The starting design was a nanobody that lay across a helix, the adjoining loops and the edge of a strand in an anti-sigma factor antagonist from a Thermoleophilaceae bacterium. All structures and outcomes described here were computed, and none was confirmed by experiment.

Target sequence: MADGGMVGLEIEERDEVVIARLTGELDIAEATFTGEAIAAAVSTARLGLVVDCSKLEFIDSSGIAMLFSLARRLASRRQSMRVAADPEGPVARVLEIVEFERAAPVVAEPEAAITDIQSPPA

Starting nanobody: QVQLVESGGGLVQAGGSLRLSCAASGITFSASRMAWYRQDPGKQRALVARINGLGFTKYDDSVKGRFTISRDNAKNTVHLQMNSLKPEDTAVYYCNAYDSYDREDYWGQGTQVTVSS

Predicted complex (target, then binder):
Amino acid sequence: MADGGMVGLEIEERDEVVIARLTGELDIAEATFTGEAIAAAVSTARLGLVVDCSKLEFIDSSGIAMLFSLARRLASRRQSMRVAADPEGPVARVLEIVEFERAAPVVAEPEAAITDIQSPPA
Amino acid sequence: QVQLVESGGGLVQAGGSLRLSCAASGITFSASRMAWYRQDPGKQRALVARINGLGFTKYDDSVKGRFTISRDNAKNTVHLQMNSLKPEDTAVYYCNAYDSYDREDYWGQGTQVTVSS
């Protein structure tokens, strides 16, 4: 029951990559709790994290700050992070405006993001 | 080892067109922000156009409407289509990749574009 009309979070682990799938709306009411839940799921032994925003309908500055905080935490632990977003969706535009790719890669396909973390370039 | 190899530069008359290409290896190309910069003698490199991993683009005002940046993730290439060229577009053009995993900028060797009147 991840959909309570605000934000939904589904966490999956796949071969040492944690996938956090977001739906609904991520704003100040949910950002801190959502960020803490994702951070708790990504143990230091994992290769990295994909935050899948491809079905997320809305994100505000609090949600963006949460994503930056996750990126800083994983970088300090030398773990990979990717954000997936639908190029035609509303979240992609926000990520472009804030230049989120300076903190972690932003990609269109969540499956490609998982593969990238599992098989980095030589 | 990261390599960025530019091609497509040359001499062209004003009003003409050129297409620059940059082949990338050693990076996760689909996740990288790609860009073209130009450098005039004695000046720092300046952004001409960039394209992020989602395909969003940004252009310097002086080239907007005349230049188009695009990427082909299957071929690990980025292109700059340069139309309606002016003598002021004469410069060395550099391919740039930013890999946020490494937090590093990578640069190609540059390709000369010369637009004669």

Numbering is sequential along each chain and follows no antibody scheme. The binder's Arg33 and Arg50 faced an acidic patch, both pairing with target Glu99 and Arg33 also with target Glu101. In CDR2, Leu54 rested among the target's alanines and valines, while Phe56 covered target Ala92, Arg93 and Glu96. In CDR3, Tyr98, Ser100 and Arg103 hydrogen-bonded to the target backbone.

As the prediction had it, Tyr101Glu was a large gain for binding. The CDR3 tyrosine had simply leaned on target Ser80. Glutamate hydrogen-bonded to that serine and formed a salt bridge with target Arg82, suggesting that a negative charge suited this spot. The mutation was kept.

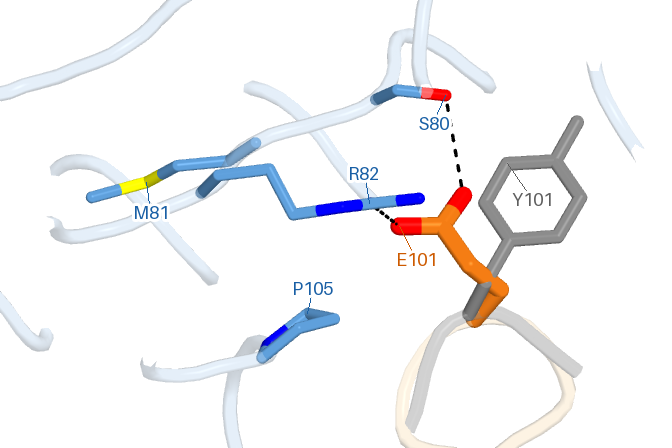
Tyr101Glu near target Ser80 and Arg82, with the old side chain gray, the new one orange and target residues blue. These views use one predicted model apiece and draw its polar contacts as dashes; the text goes by what most predictions agree on, which may be fewer bonds.

Following Ala31Val/Lys58Arg, the nanobody was predicted to bind more strongly. Valine preserved the contact with target Pro105, and arginine paired with target Glu96, where lysine had found no lasting partner. A few contacts elsewhere lapsed. The new salt bridge was a plausible cause, though neither mutation was tested alone, and both were carried forward.

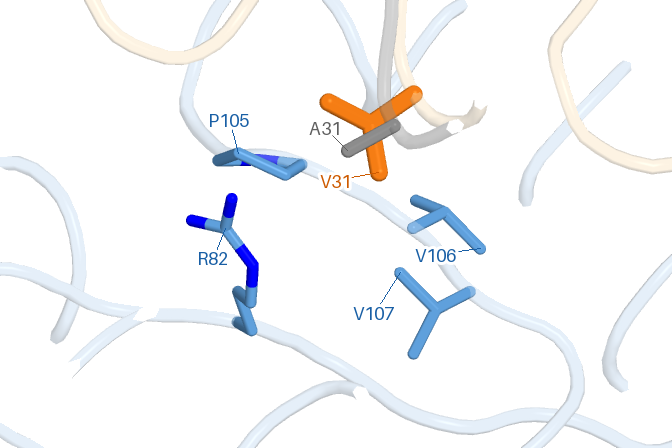
Ala31Val beside target Arg82, Pro105, Val106 and Val107.

Adding Asn52Met/Tyr98Ala resulted in a large loss of predicted binding, and the variant could not be placed reliably on the target. Alanine removed the ring and hydroxyl with which Tyr98 had held target Arg102, but the longer side chain at position 52 may also have contributed.

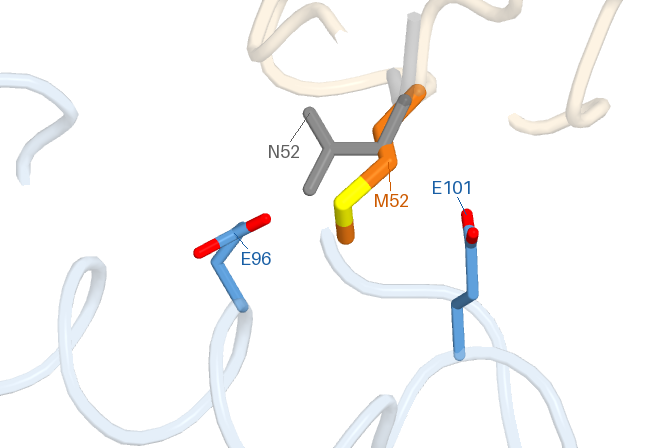
Asn52Met near target Glu96 and Glu101.

The binder with Gly26Trp underperformed the best design so far in predicted binding. Glycine had no stable contact, whereas tryptophan reached the target's terminal Ala122. Other CDR1 contacts appeared, but binder Val31 and Ser100 let go of target Pro105, and Ser100 lost its hydrogen bond. Gains at the rim apparently came at the expense of the center.

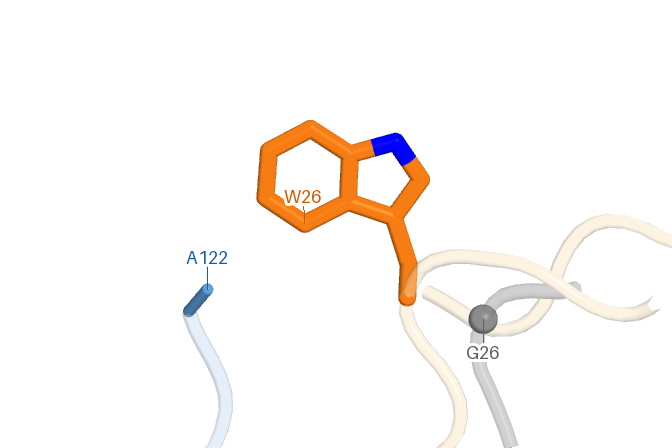
Gly26Trp beside target Ala122.

In the modelling, Ser100Val/Glu101Thr was a large loss for binding. Valine touched target residues 101 to 105 but had no hydroxyl to bond with their backbone, and threonine gave up the salt bridge to target Arg82. Binder Arg33 also parted from target Glu101. Broader packing seemed a poor exchange for these polar links.

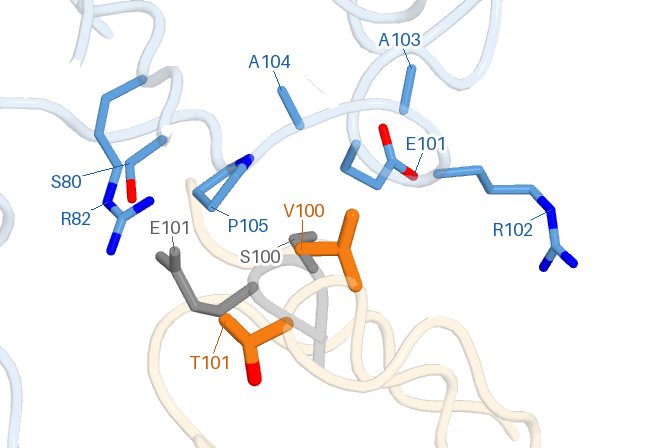
Ser100Val/Glu101Thr with target Ser80, Arg82 and residues 101 to 105.

After Ser100Thr alone, predicted binding was much weaker. Threonine kept both the hydrogen bond to the backbone of target Glu101 and the contact with target Pro105, while its other packing shifted from target Glu101 to Ala104. These contacts hardly explained so large a loss, although the site may have been too tight for an extra methyl group.

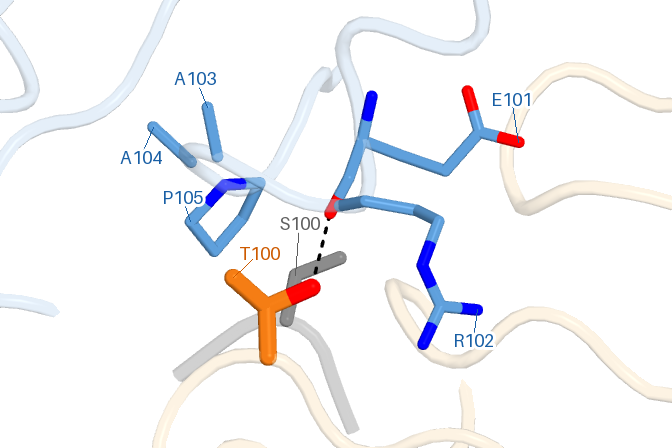
Ser100Thr against target residues Glu101 to Pro105.

Introducing Thr28Tyr produced essentially no change in predicted binding. Threonine had only grazed target Arg82, while tyrosine lay on target Pro120 and Pro121, and binder Arg58 gained a hydrogen bond to the backbone of target Glu96. Aromatic rings often stack well on proline, but this peripheral contact brought no evident benefit, and the mutation was not kept.

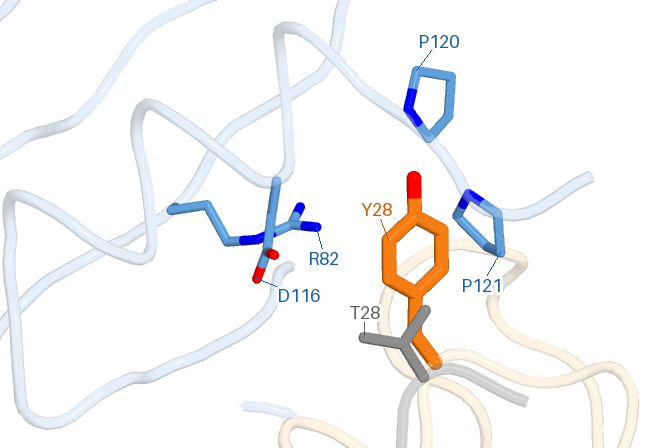
Thr28Tyr with target Arg82, Asp116, Pro120 and Pro121.

The variant with Thr28Ser/Tyr98Asn fell far short of the best design so far in computed binding. Serine hydrogen-bonded to target Asp116 and touched Pro121, but asparagine lost the tyrosine's hold on target Arg102. Binder Arg33 and Arg50 also separated from target Glu99. Suspicion again fell on the removal of Tyr98, without proof.

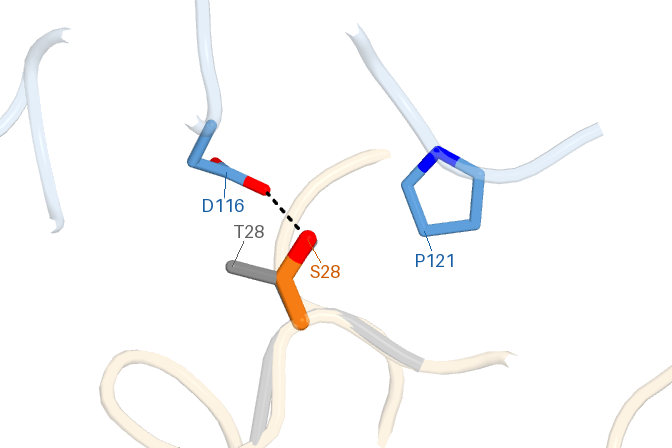
Thr28Ser near target Asp116 and Pro121, with the previous binder superimposed on the new pose.

By prediction, Arg58Gly was a major setback for binding. The salt bridge to target Glu96 vanished, as did those from binder Arg33 to target Glu101 and from binder Arg50 to target Glu99. Arg58 thus appeared to steady a whole network of charge pairs.

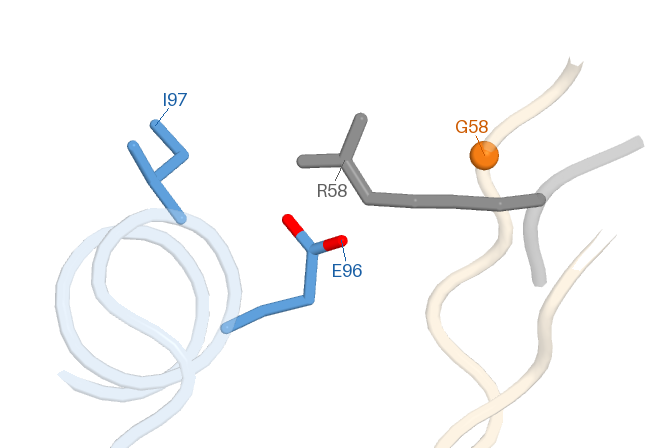
Arg58Gly beside target Glu96 and Ile97.

Following Arg33Lys, the nanobody was expected to bind more weakly. Lysine still paired with target Glu99 and Glu101, and it even avoided the arginine's close approach to the like charge of target Arg102. The contacts left this loss unexplained.

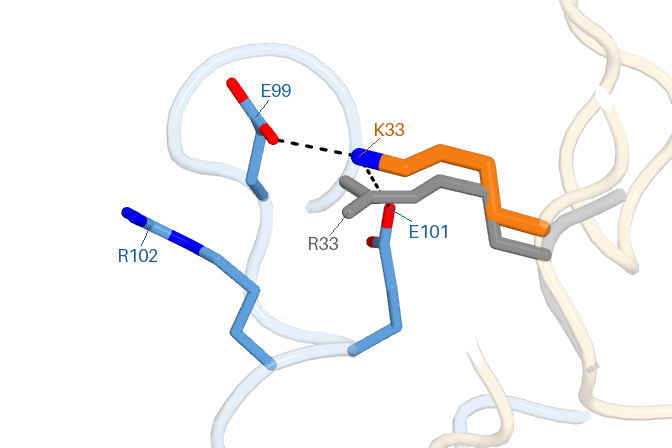
Arg33Lys among target Glu99, Glu101 and Arg102.

When the binder took on Phe56Tyr/Ser100Met, the result was a steep drop in predicted binding, with no dependable pose. Tyrosine added a hydroxyl to the ring that had covered the target helix, and methionine replaced a small hydrogen-bonding side chain with a long nonpolar one. The earlier Ser100Thr result made methionine the likelier cause.

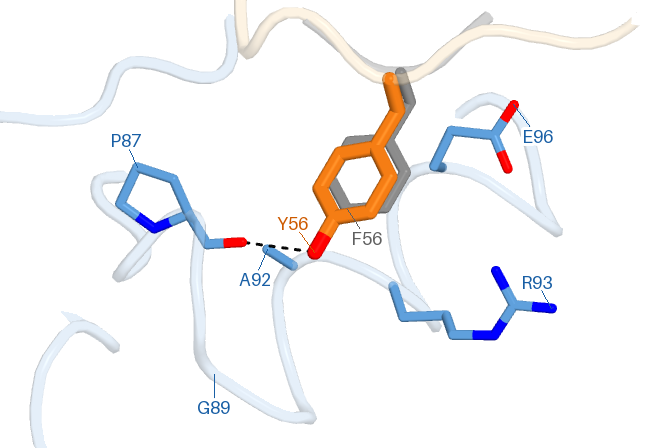
Phe56Tyr near target Ala92, Arg93 and Glu96.

The binder with Thr28Trp/Asn52Tyr trailed the best design so far by a wide margin in modelled binding. Both original residues had scarcely met the target. Tryptophan now spread over target Arg82, Asp116, Pro120 and Pro121, and tyrosine pressed on target Glu101, but binder Arg50 lost target Glu99. Bulk at position 52 may have disturbed the neighboring charge pairs.

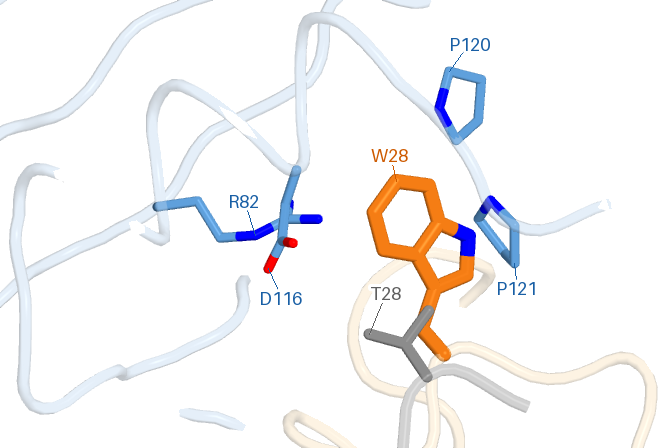
Thr28Trp with target Arg82, Asp116, Pro120 and Pro121.

As computed, Ser100Gln was a heavy loss for binding. Glutamine lay against target Ala104 and Pro105 but lost the hydrogen bond to the backbone of target Glu101, whose salt bridge with binder Arg33 also broke. This again suggested a site with little room for anything larger than serine.

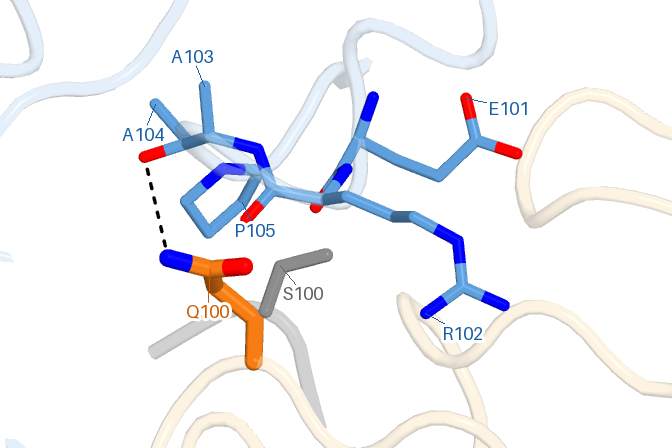
Ser100Gln against target residues Glu101 to Pro105.

After Val31Arg/Arg58Asp, predicted binding was far weaker, and no trustworthy arrangement emerged. Aspartate put a negative charge where arginine had paired with target Glu96, which would probably cause repulsion. A long, charged side chain may also have been a poor substitute for valine on target Pro105.

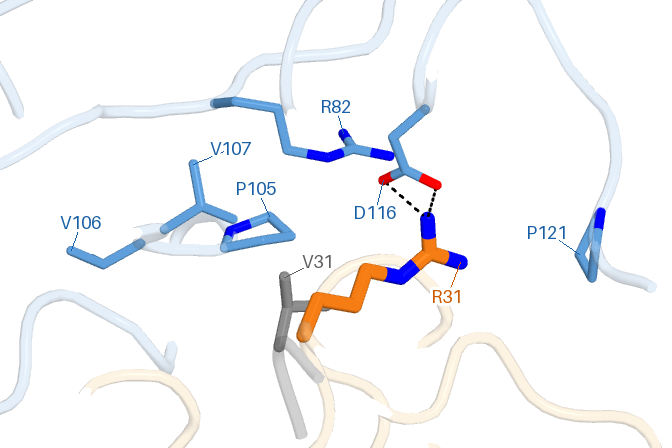
Val31Arg near target Arg82, Pro105, Val107 and Asp116.

Adding Arg50Lys/Arg103Tyr led to a large loss of computed binding. Tyrosine turned glancing contacts into packing on target Ala75 and Ala103, with a hydrogen bond to the latter's backbone. However, Arg50 had by now bridged both target Glu96 and Glu99, whereas lysine held only Glu99, and binder Arg33 lost both its salt bridges. Damage at the acidic patch probably outweighed the new packing.

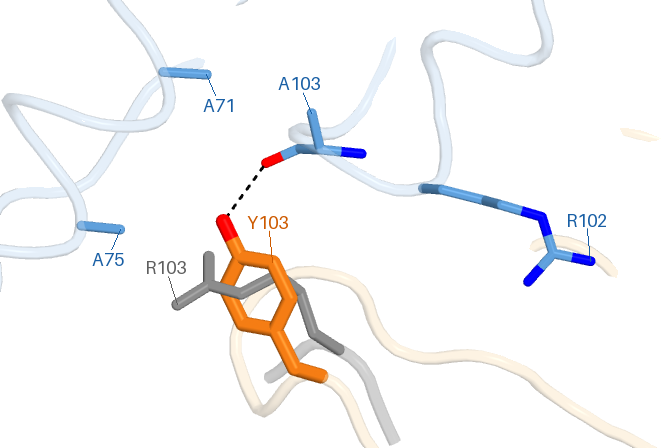
Arg103Tyr beside target Ala75, Arg102 and Ala103.

The variant with Tyr98Glu/Arg103Val was predicted to bind far less well than the best design so far, and its position was uncertain. Binder Arg103 had only brushed the target, while Tyr98 had packed and hydrogen-bonded at target Arg102. Losing the tyrosine seemed the more likely cause, though the two effects could not be separated.

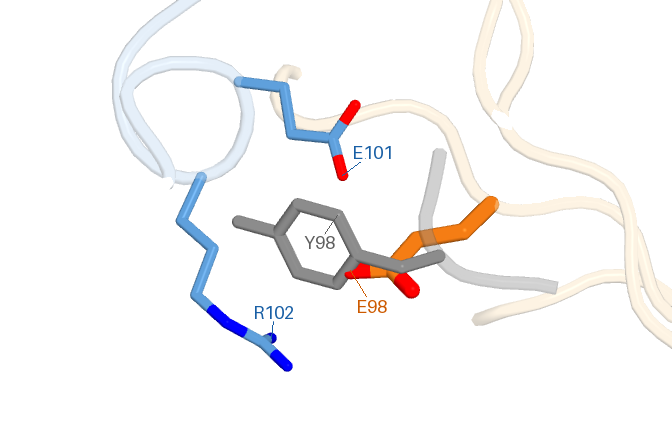
Tyr98Glu near target Glu101 and Arg102.

In the prediction, Asn52Arg was a severe loss for binding and left no reliable pose. Asparagine had lightly touched target Glu96 and Glu101, so a positive charge might have looked suitable. Yet methionine and tyrosine here had also accompanied large losses, which pointed to limited space.

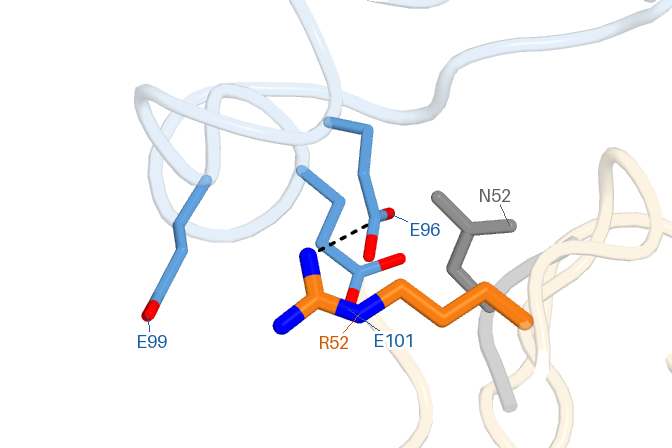
Asn52Arg among target Glu96, Glu99 and Glu101.

Following Arg33Val/Phe56Val, the nanobody was predicted to bind more strongly, and both mutations were kept. Val33 packed against target Glu101, giving up two salt bridges but removing a positive charge near target Arg102. Val56 touched the same three helix residues as phenylalanine. Binder Asn52 gained a hydrogen bond to target Glu101, Leu54 reached target Pro87, and the Thr57 backbone bonded to target Arg93. Smaller side chains may have let CDR2 settle closer, although neither mutation could be credited alone.

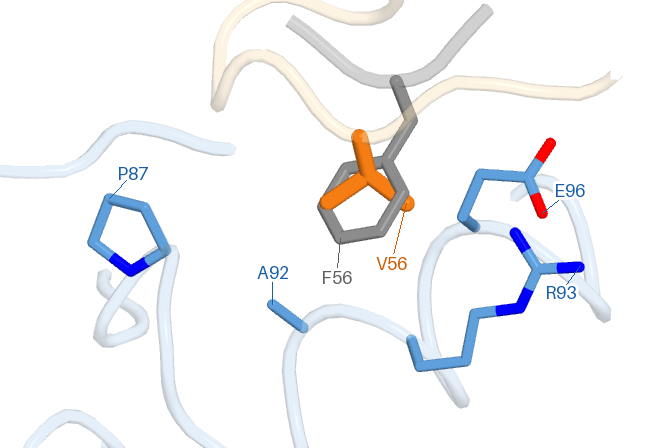
Phe56Val with target Pro87, Ala92, Arg93 and Glu96.

The best design overall carried Ala31Val/Arg33Val/Phe56Val/Lys58Arg/Tyr101Glu. It was predicted to bind far better than the starting nanobody, through a confidently modelled interface.

Final sequence: QVQLVESGGGLVQAGGSLRLSCAASGITFSVSVMAWYRQDPGKQRALVARINGLGVTRYDDSVKGRFTISRDNAKNTVHLQMNSLKPEDTAVYYCNAYDSEDREDYWGQGTQVTVSS

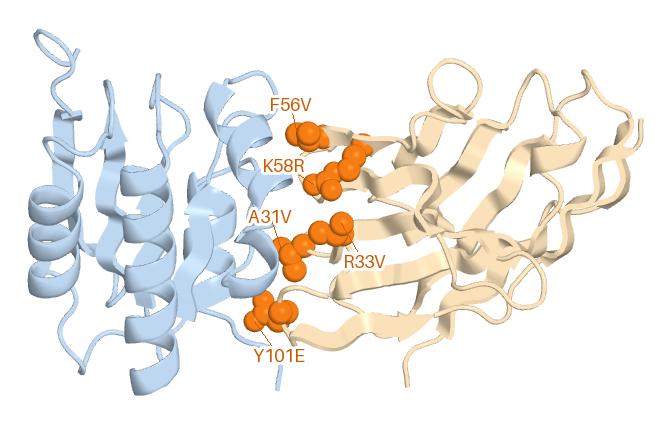
The final complex, with the target pale blue, the binder pale orange and the side chains that differ from the start as orange spheres.

The predictions favored a binder that matched the target's charges at particular points: arginines at binder positions 50 and 58 facing target Glu96 and Glu99, and glutamate at 101 facing target Arg82. In the final design, binder Asp105 also paired with target Arg102. Modest aliphatic side chains at binder positions 31, 33, 54 and 56 supplied the packing. Small polar residues, Ser100 and Asn52, made close hydrogen bonds, and Tyr98 appeared worth keeping against target Arg102, although it was never changed alone.

The predictions argued against enlarging binder positions 52 or 100, removing the positive charge at 58, or assuming that lysine could stand in for arginine. Large aromatics at 26 or 28 reached the target's tail without improving predicted binding, and added contacts generally fared poorly when the central hydrogen bonds and salt bridges gave way.